# Designing a minibinder against an Mss4-like protein

The surface our binder covers on this Spizellomyces Mss4-like protein includes an exposed strand, a short methionine-bearing helix and neighbouring loops. The binder has 65 residues, forming three helices and a short strand.

Target sequence: MAADLVPYTTVQETHIQLTNEANANAHDIHCPACKSLILKRGVATQVEHDASVNLPSYTSTTAPPFNWAVPTMMHFENIGFSHAVDGRRFLACADCEGGPVGYAGEGTFLIAGDRVRYGVGR

Starting binder sequence: NDKEIEEVIKFLEGKAEEQREKGMVKVNREEFEFIYRVLEEYLASPNSNEEKLEKFMSLMKEIFQ

Predicted starting complex, target first:
Amino acid sequence: MAADLVPYTTVQETHIQLTNEANANAHDIHCPACKSLILKRGVATQVEHDASVNLPSYTSTTAPPFNWAVPTMMHFENIGFSHAVDGRRFLACADCEGGPVGYAGEGTFLIAGDRVRYGVGR
Amino acid sequence: NDKEIEEVIKFLEGKAEEQREKGMVKVNREEFEFIYRVLEEYLASPNSNEEKLEKFMSLMKEIFQ
């Protein structure tokens, strides 16, 4: 079967493993709106979300379940950087207007695990 | 060399203006590779210019940090 871009809700429902043995992303990470590639598999590390950080478009107390930490911005296949607000920037797809997929600040680059699509079977 | 660092500074100035004007700036992998390759080569140069390096780093902070 051809590889599909899988939302996080489907990952949860089907118990798809998102990390490899090194705690890196086991699958390519894509924009949820336009499907462009943001991160190749193996370049980011799963980390806990910092509860002190708010992302736009959340209207509830639910935080992202985790983030993908990208060690250097060179690993992004494409990404957009907002101007800084209180020392942080939002990250968004470079190819569309789909809203933030993560944030950056103080040399860290974090992609929200529930705001992307996973290229399972790749 | 000074020509390449000046070229990347102009490139970054354009990115900073795009970010201010549109609220967001877009960068792809090739553009990231250009930025970091020039920085690494400049830092390895025996005659790197501290003023230009400071300008480069200031732009990087403005745009990405």

All structures and effects here come from computation, with none measured by experiment.

## Trial 1

Problem: Say what changing the binder's methionine 24 to valine, lysine 26 to leucine, glutamate 62 to isoleucine and phenylalanine 64 to proline does to the predicted interaction.

Solution: It loosens it greatly, and no reliable complex emerges. In the starting design, binder Met24 lies against target Gly80, Phe81 and Ser82, and binder Phe64 against target Met73 and Phe81. Proline may also disrupt the last helix, but we cannot single out a cause.

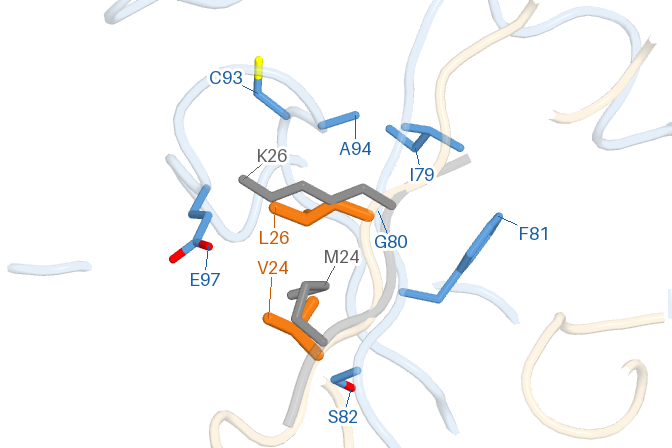
Lysine 26 to leucine and methionine 24 to valine near target Gly80, Phe81 and Ala94, with old side chains gray, new ones orange and target residues blue. Each close-up shows one of several predicted models, with close polar atoms joined by dashes; the discussion ignores those that don't recur across predictions.

## Trial 2

Problem: What are glycine 14 to glutamate, glutamine 19 to tyrosine, valine 27 to isoleucine and leucine 43 to lysine likely to do to binding?

Solution: Likely diminish it sharply; the model cannot place the binder with confidence. Gln19, in the first helix, hydrogen-bonds to the backbone of target Phe81 and Ser82, which tyrosine may be unable to do. Leu43 has no stable target contact, but a charge there could disturb the fold.

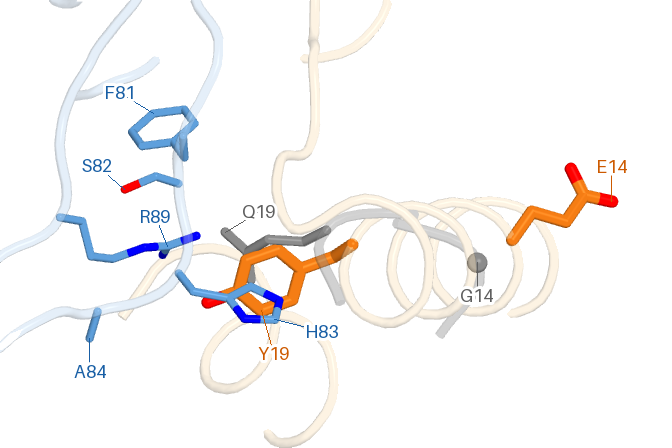
Glutamine 19 to tyrosine and glycine 14 to glutamate, with target Phe81, Ser82 and His83.

## Trial 3

Problem: Compared with the running best, do glutamine 19 to methionine, lysine 26 to arginine and phenylalanine 64 to asparagine improve predicted binding?

Solution: No, it declines steeply, leaving no trustworthy arrangement. Methionine lacks the hydrogen-bonding amide of Gln19, and asparagine lacks the hydrophobic ring of Phe64. Either could matter.

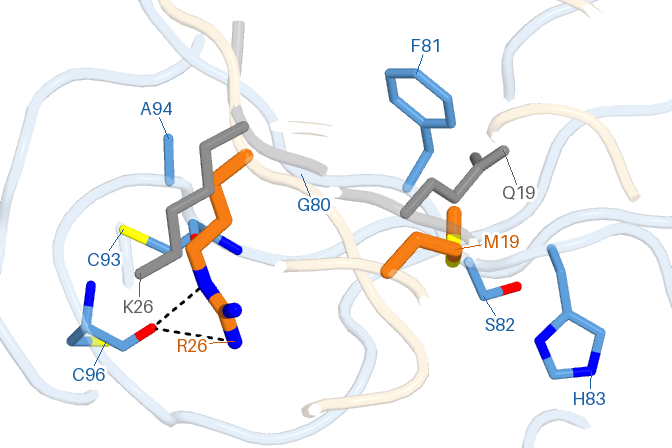
Lysine 26 to arginine and glutamine 19 to methionine, with target Phe81, Ser82 and Ala94.

## Trial 4

Problem: In the model, do glycine 23 to alanine, methionine 24 to glutamine, lysine 26 to serine and asparagine 28 to glutamine tighten or loosen the complex?

Solution: They loosen it considerably. Binder Ala23 and Ser26 keep their predecessors' hydrogen bonds to target His83 and Ala94, while Gln28 only grazes the surface. Gln24 loses contact with target Gly80, but that hardly explains so large a drop.

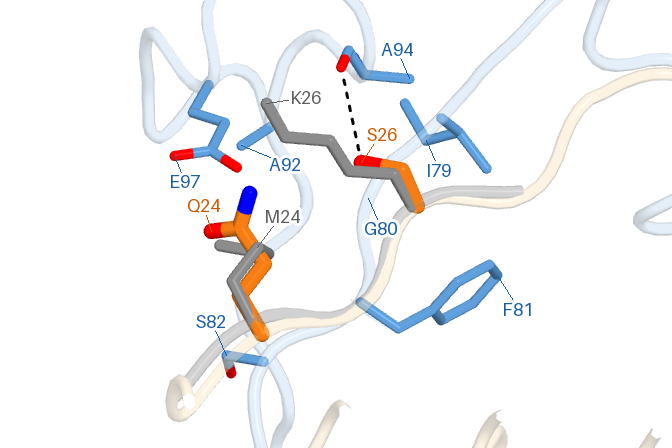
Methionine 24 to glutamine and lysine 26 to serine, with target Gly80, Phe81 and Ala94.

## Trial 5

Problem: What is the expected affinity change for methionine 24 to tyrosine alone?

Solution: A decrease. This loop residue still covers target Phe81 and Ser82 but leaves Gly80, and binder Lys26 loses its hydrogen bond to target Ala94. The ring seems to sit poorly in this version of the binder.

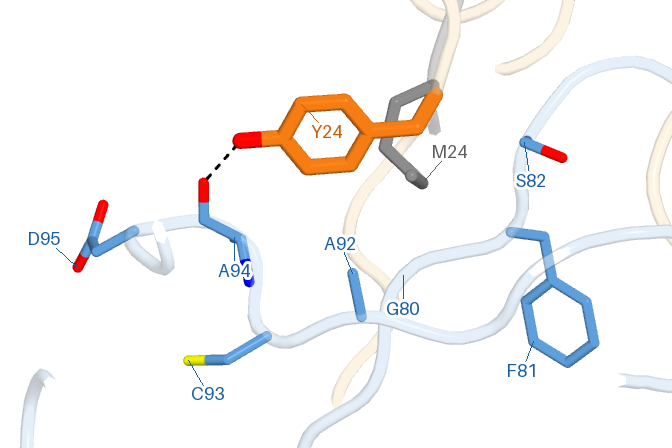
Methionine 24 to tyrosine, with target Gly80, Phe81 and Ser82.

## Trial 6

Problem: Do methionine 24 to glutamate, arginine 29 to lysine, phenylalanine 64 to methionine and glutamine 65 to lysine compromise predicted recognition?

Solution: Yes, severely, and the binder's position becomes uncertain. Glutamate brings charge to a packing site, lysine may not reproduce the salt bridge from Arg29 to target Glu77, and position 64 loses its ring. These effects cannot be separated.

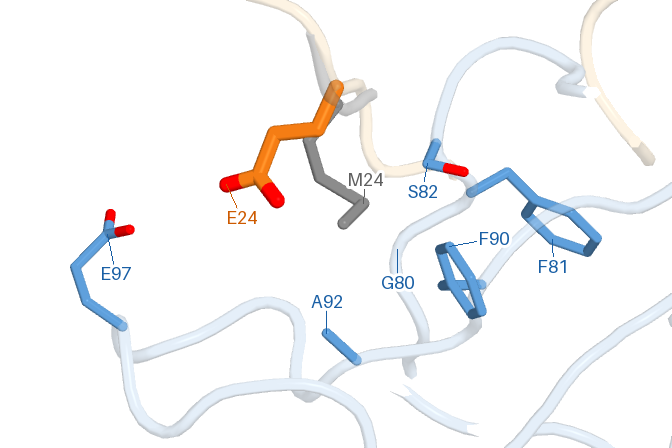
Methionine 24 to glutamate, overlaid on the earlier design's pose, with target Gly80, Phe81 and Ser82.

## Trial 7

Problem: Say what phenylalanine 32 to isoleucine does to the modelled interaction.

Solution: It tightens it, giving a new running best. In the second helix, Phe32 touches target Met73, Met74, Ile79 and Phe81; Ile32 keeps the methionines and trades the others for Phe76. Binder Arg29 gains hydrogen bonds to the backbone of target Met74 and Phe76 and escapes the like charge of target Lys40, while binder Val27 meets target Phe81. The smaller side chain probably lets the helix settle better, although binder Lys26 and Lys61 lose hydrogen bonds.

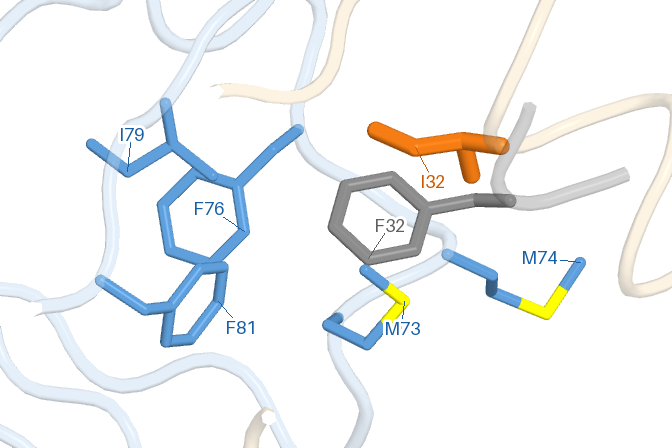
Phenylalanine 32 to isoleucine, with target Met73, Met74, Phe76, Ile79 and Phe81.

## Trial 8

Problem: What are arginine 20 to lysine, valine 25 to alanine, valine 27 to leucine and isoleucine 63 to threonine likely to do to binding?

Solution: Likely enhance it, and all four are carried forward. Binder Ala25 and Leu27 preserve backbone pairing with target Phe81 and Ile79, Thr63 still bonds to target Arg89, and Lys20 brushes target His83. Yet positions 27 and 32 lose some packing and Gly23 loses a hydrogen bond, so the contacts do not explain the gain.

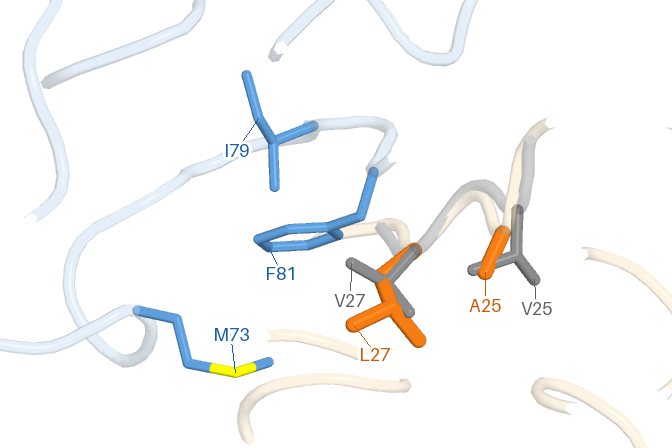
Valine 27 to leucine and valine 25 to alanine, with target Met73, Ile79 and Phe81.

## Trial 9

Problem: Compared with the current running best, does methionine 24 to tyrosine improve predicted binding?

Solution: No, it is on a par, and methionine stays. Here tyrosine keeps target Gly80, Phe81, Ser82 and Ala92 and adds Phe90, while binder Lys26 also reaches Gly80. The substitution that hurt in trial 5 is now tolerated, so its effect appears to depend on the surrounding binder.

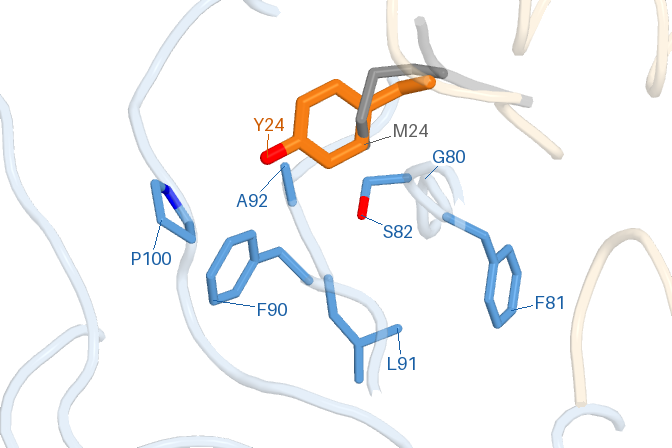
Methionine 24 to tyrosine, with target Gly80, Phe81, Phe90 and Ala92.

## Trial 10

Problem: In the model, does glutamine 19 to threonine tighten or loosen the complex?

Solution: It loosens it greatly. Threonine still touches target His83 but loses the hydrogen bonds to the backbone of Phe81 and Ser82, probably because it is too short. New contacts from binder Gly23 and Lys26 do not compensate.

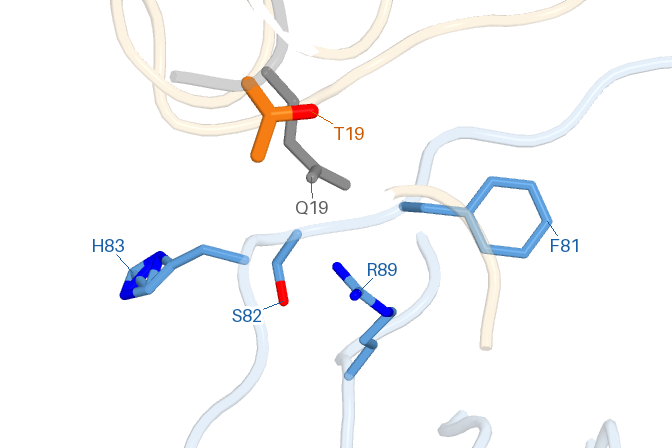
Glutamine 19 to threonine, with target Phe81, Ser82 and His83.

## Trial 11

Problem: What is the expected affinity change for phenylalanine 64 to arginine?

Solution: A large decrease, with no dependable docking. A charged side chain replaces the ring lying against target Met73 and Phe81. It probably suits that hydrophobic patch poorly, and nearby target Arg89 may repel it.

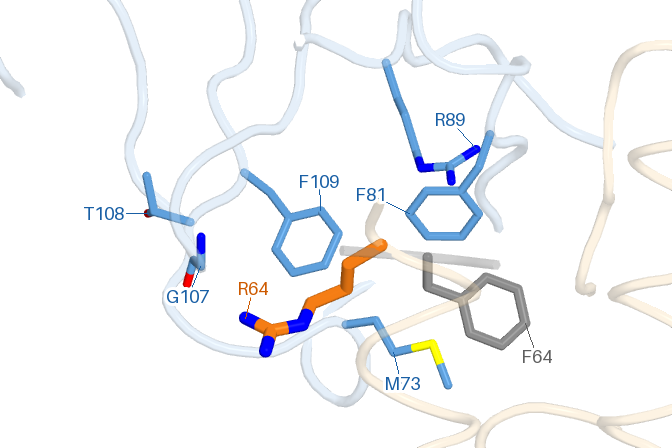
Phenylalanine 64 to arginine, with target Met73, Phe81 and Arg89.

## Trial 12

Problem: Do methionine 24 to tyrosine, tyrosine 42 to glutamate and phenylalanine 56 to isoleucine compromise predicted recognition?

Solution: No, it improves, and this becomes the running best. Tyr24 makes the same contacts as in trial 9, where it was neutral. Positions 42 and 56 have no lasting target contact before or after, so one or both may help indirectly, perhaps through the packing of the binder's helices.

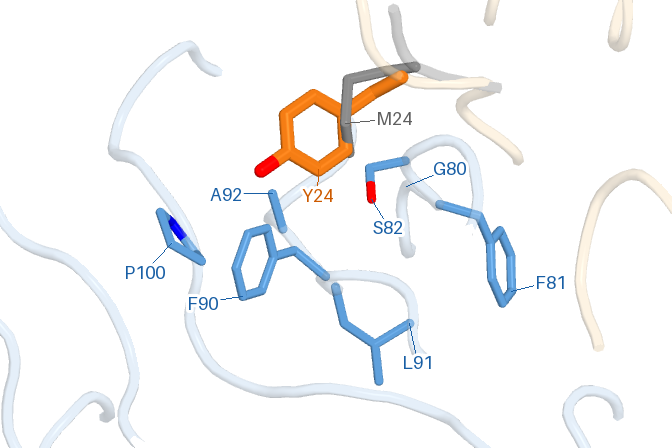
Methionine 24 to tyrosine, with target Gly80, Phe81, Ser82, Phe90 and Ala92.

## Trial 13

Problem: Say what glutamate 62 to asparagine does to the predicted interaction.

Solution: Nothing notable; the interaction holds, and glutamate stays. Both residues bond to target Arg89 through their own backbone, which probably makes the side chain's charge dispensable.

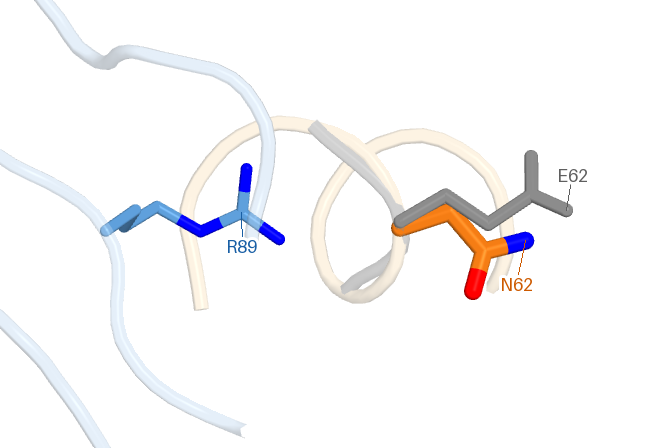
Glutamate 62 to asparagine, with target Arg89.

## Trial 14

Problem: What are glutamine 19 to arginine, isoleucine 32 to phenylalanine, lysine 61 to glutamate and glutamate 62 to tryptophan likely to do to binding?

Solution: Likely diminish it drastically, with no credible complex. The set removes the Gln19 amide and reverses trial 7. Both are plausible causes, though the changes beside target Arg89 may contribute.

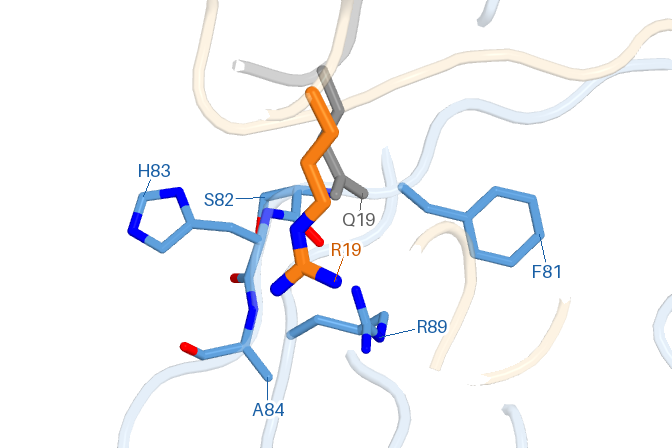
Glutamine 19 to arginine, overlaid on the earlier design's pose, with target Phe81, Ser82 and His83.

## Trial 15

Problem: Compared with the running best, do leucine 27 to glutamine, threonine 63 to histidine and phenylalanine 64 to tyrosine improve predicted binding?

Solution: No, it falls steeply, and the model finds no convincing placement. Glutamine puts a polar group on the strand paired with target Ile79, while histidine and tyrosine alter the helix end beside target Arg89 and Phe81. None is tested alone.

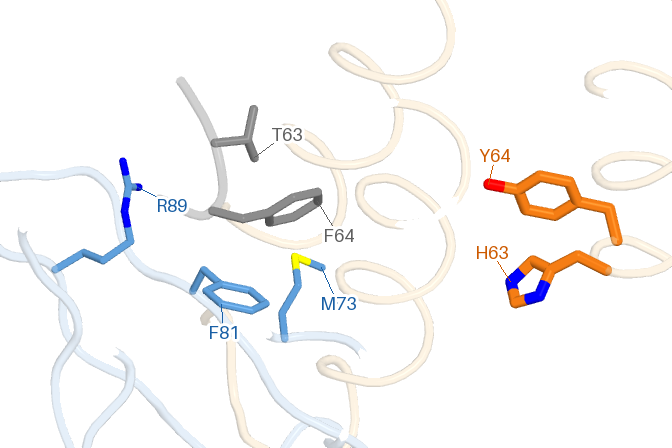
Phenylalanine 64 to tyrosine and threonine 63 to histidine, overlaid on the earlier design's pose, with target Met73, Phe81 and Arg89.

## Trial 16

Problem: In the model, do tyrosine 36 to methionine, glutamate 62 to phenylalanine and phenylalanine 64 to tyrosine tighten or loosen the complex?

Solution: They loosen it markedly. Binder Tyr64 adds target Phe109 to its contacts, and Phe62 keeps the backbone bond to target Arg89. However, Met36 retains only Met74 of the target's two methionines, and binder Thr63 exchanges its bond to Arg89 for packing against Phe81. Those losses may outweigh the additions.

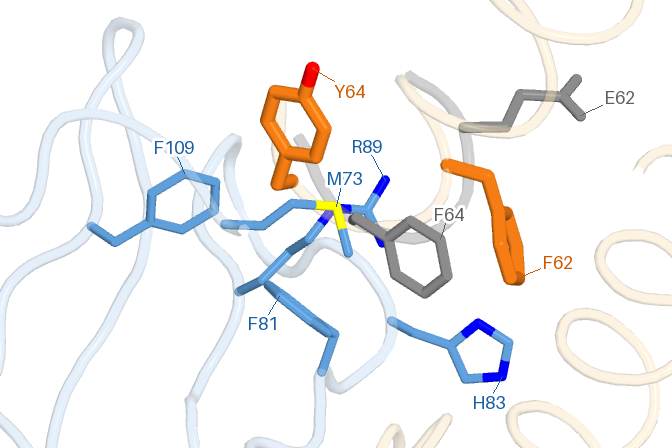
Phenylalanine 64 to tyrosine and glutamate 62 to phenylalanine, with target Met73, Phe81, Arg89 and Phe109.

## What this target wants from a binder

The overall best is the design from trial 12, which also carries the substitutions of trials 7 and 8. It is predicted to bind far better than the start, with a confidently modelled interface.

Final binder sequence: NDKEIEEVIKFLEGKAEEQKEKGYAKLNREEIEFIYRVLEEELASPNSNEEKLEKIMSLMKETFQ

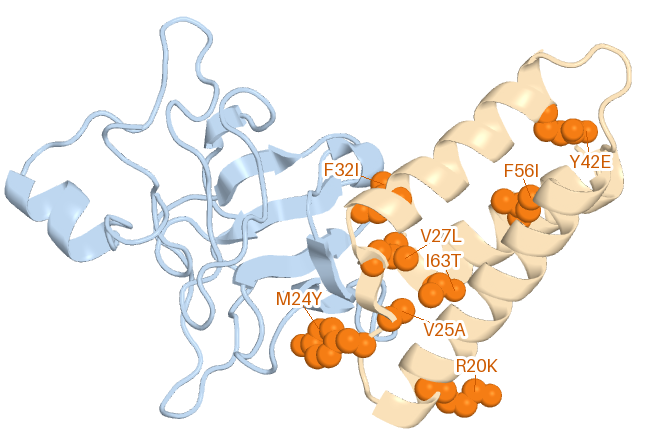
The final complex, with the target pale blue, the binder pale orange and side chains that differ from the start as orange spheres.

The predictions favor a binder strand whose positions 25 and 27 pair with the backbone of target Phe81 and Ile79, flanked by polar anchors. Binder Gln19 supplies a long amide that reaches the backbone of target Phe81 and Ser82. Binder Arg29 and Lys26 offer positive charges to target Glu77 and Glu97, although neither is tested alone.

Around target Met73, Met74, Phe76 and Phe81, the favored binder side chains are hydrophobic: isoleucine rather than phenylalanine at 32, with Tyr36 and Phe64 retained. Position 24 accepts methionine or, in the later designs, tyrosine. The binder's last residues meet target Arg89 through their backbone, and position 62 tolerates asparagine.

The predictions argue most directly against shortening Gln19 to threonine or placing arginine at 64. Every variant that replaces either residue fares far worse, though most carry other substitutions too.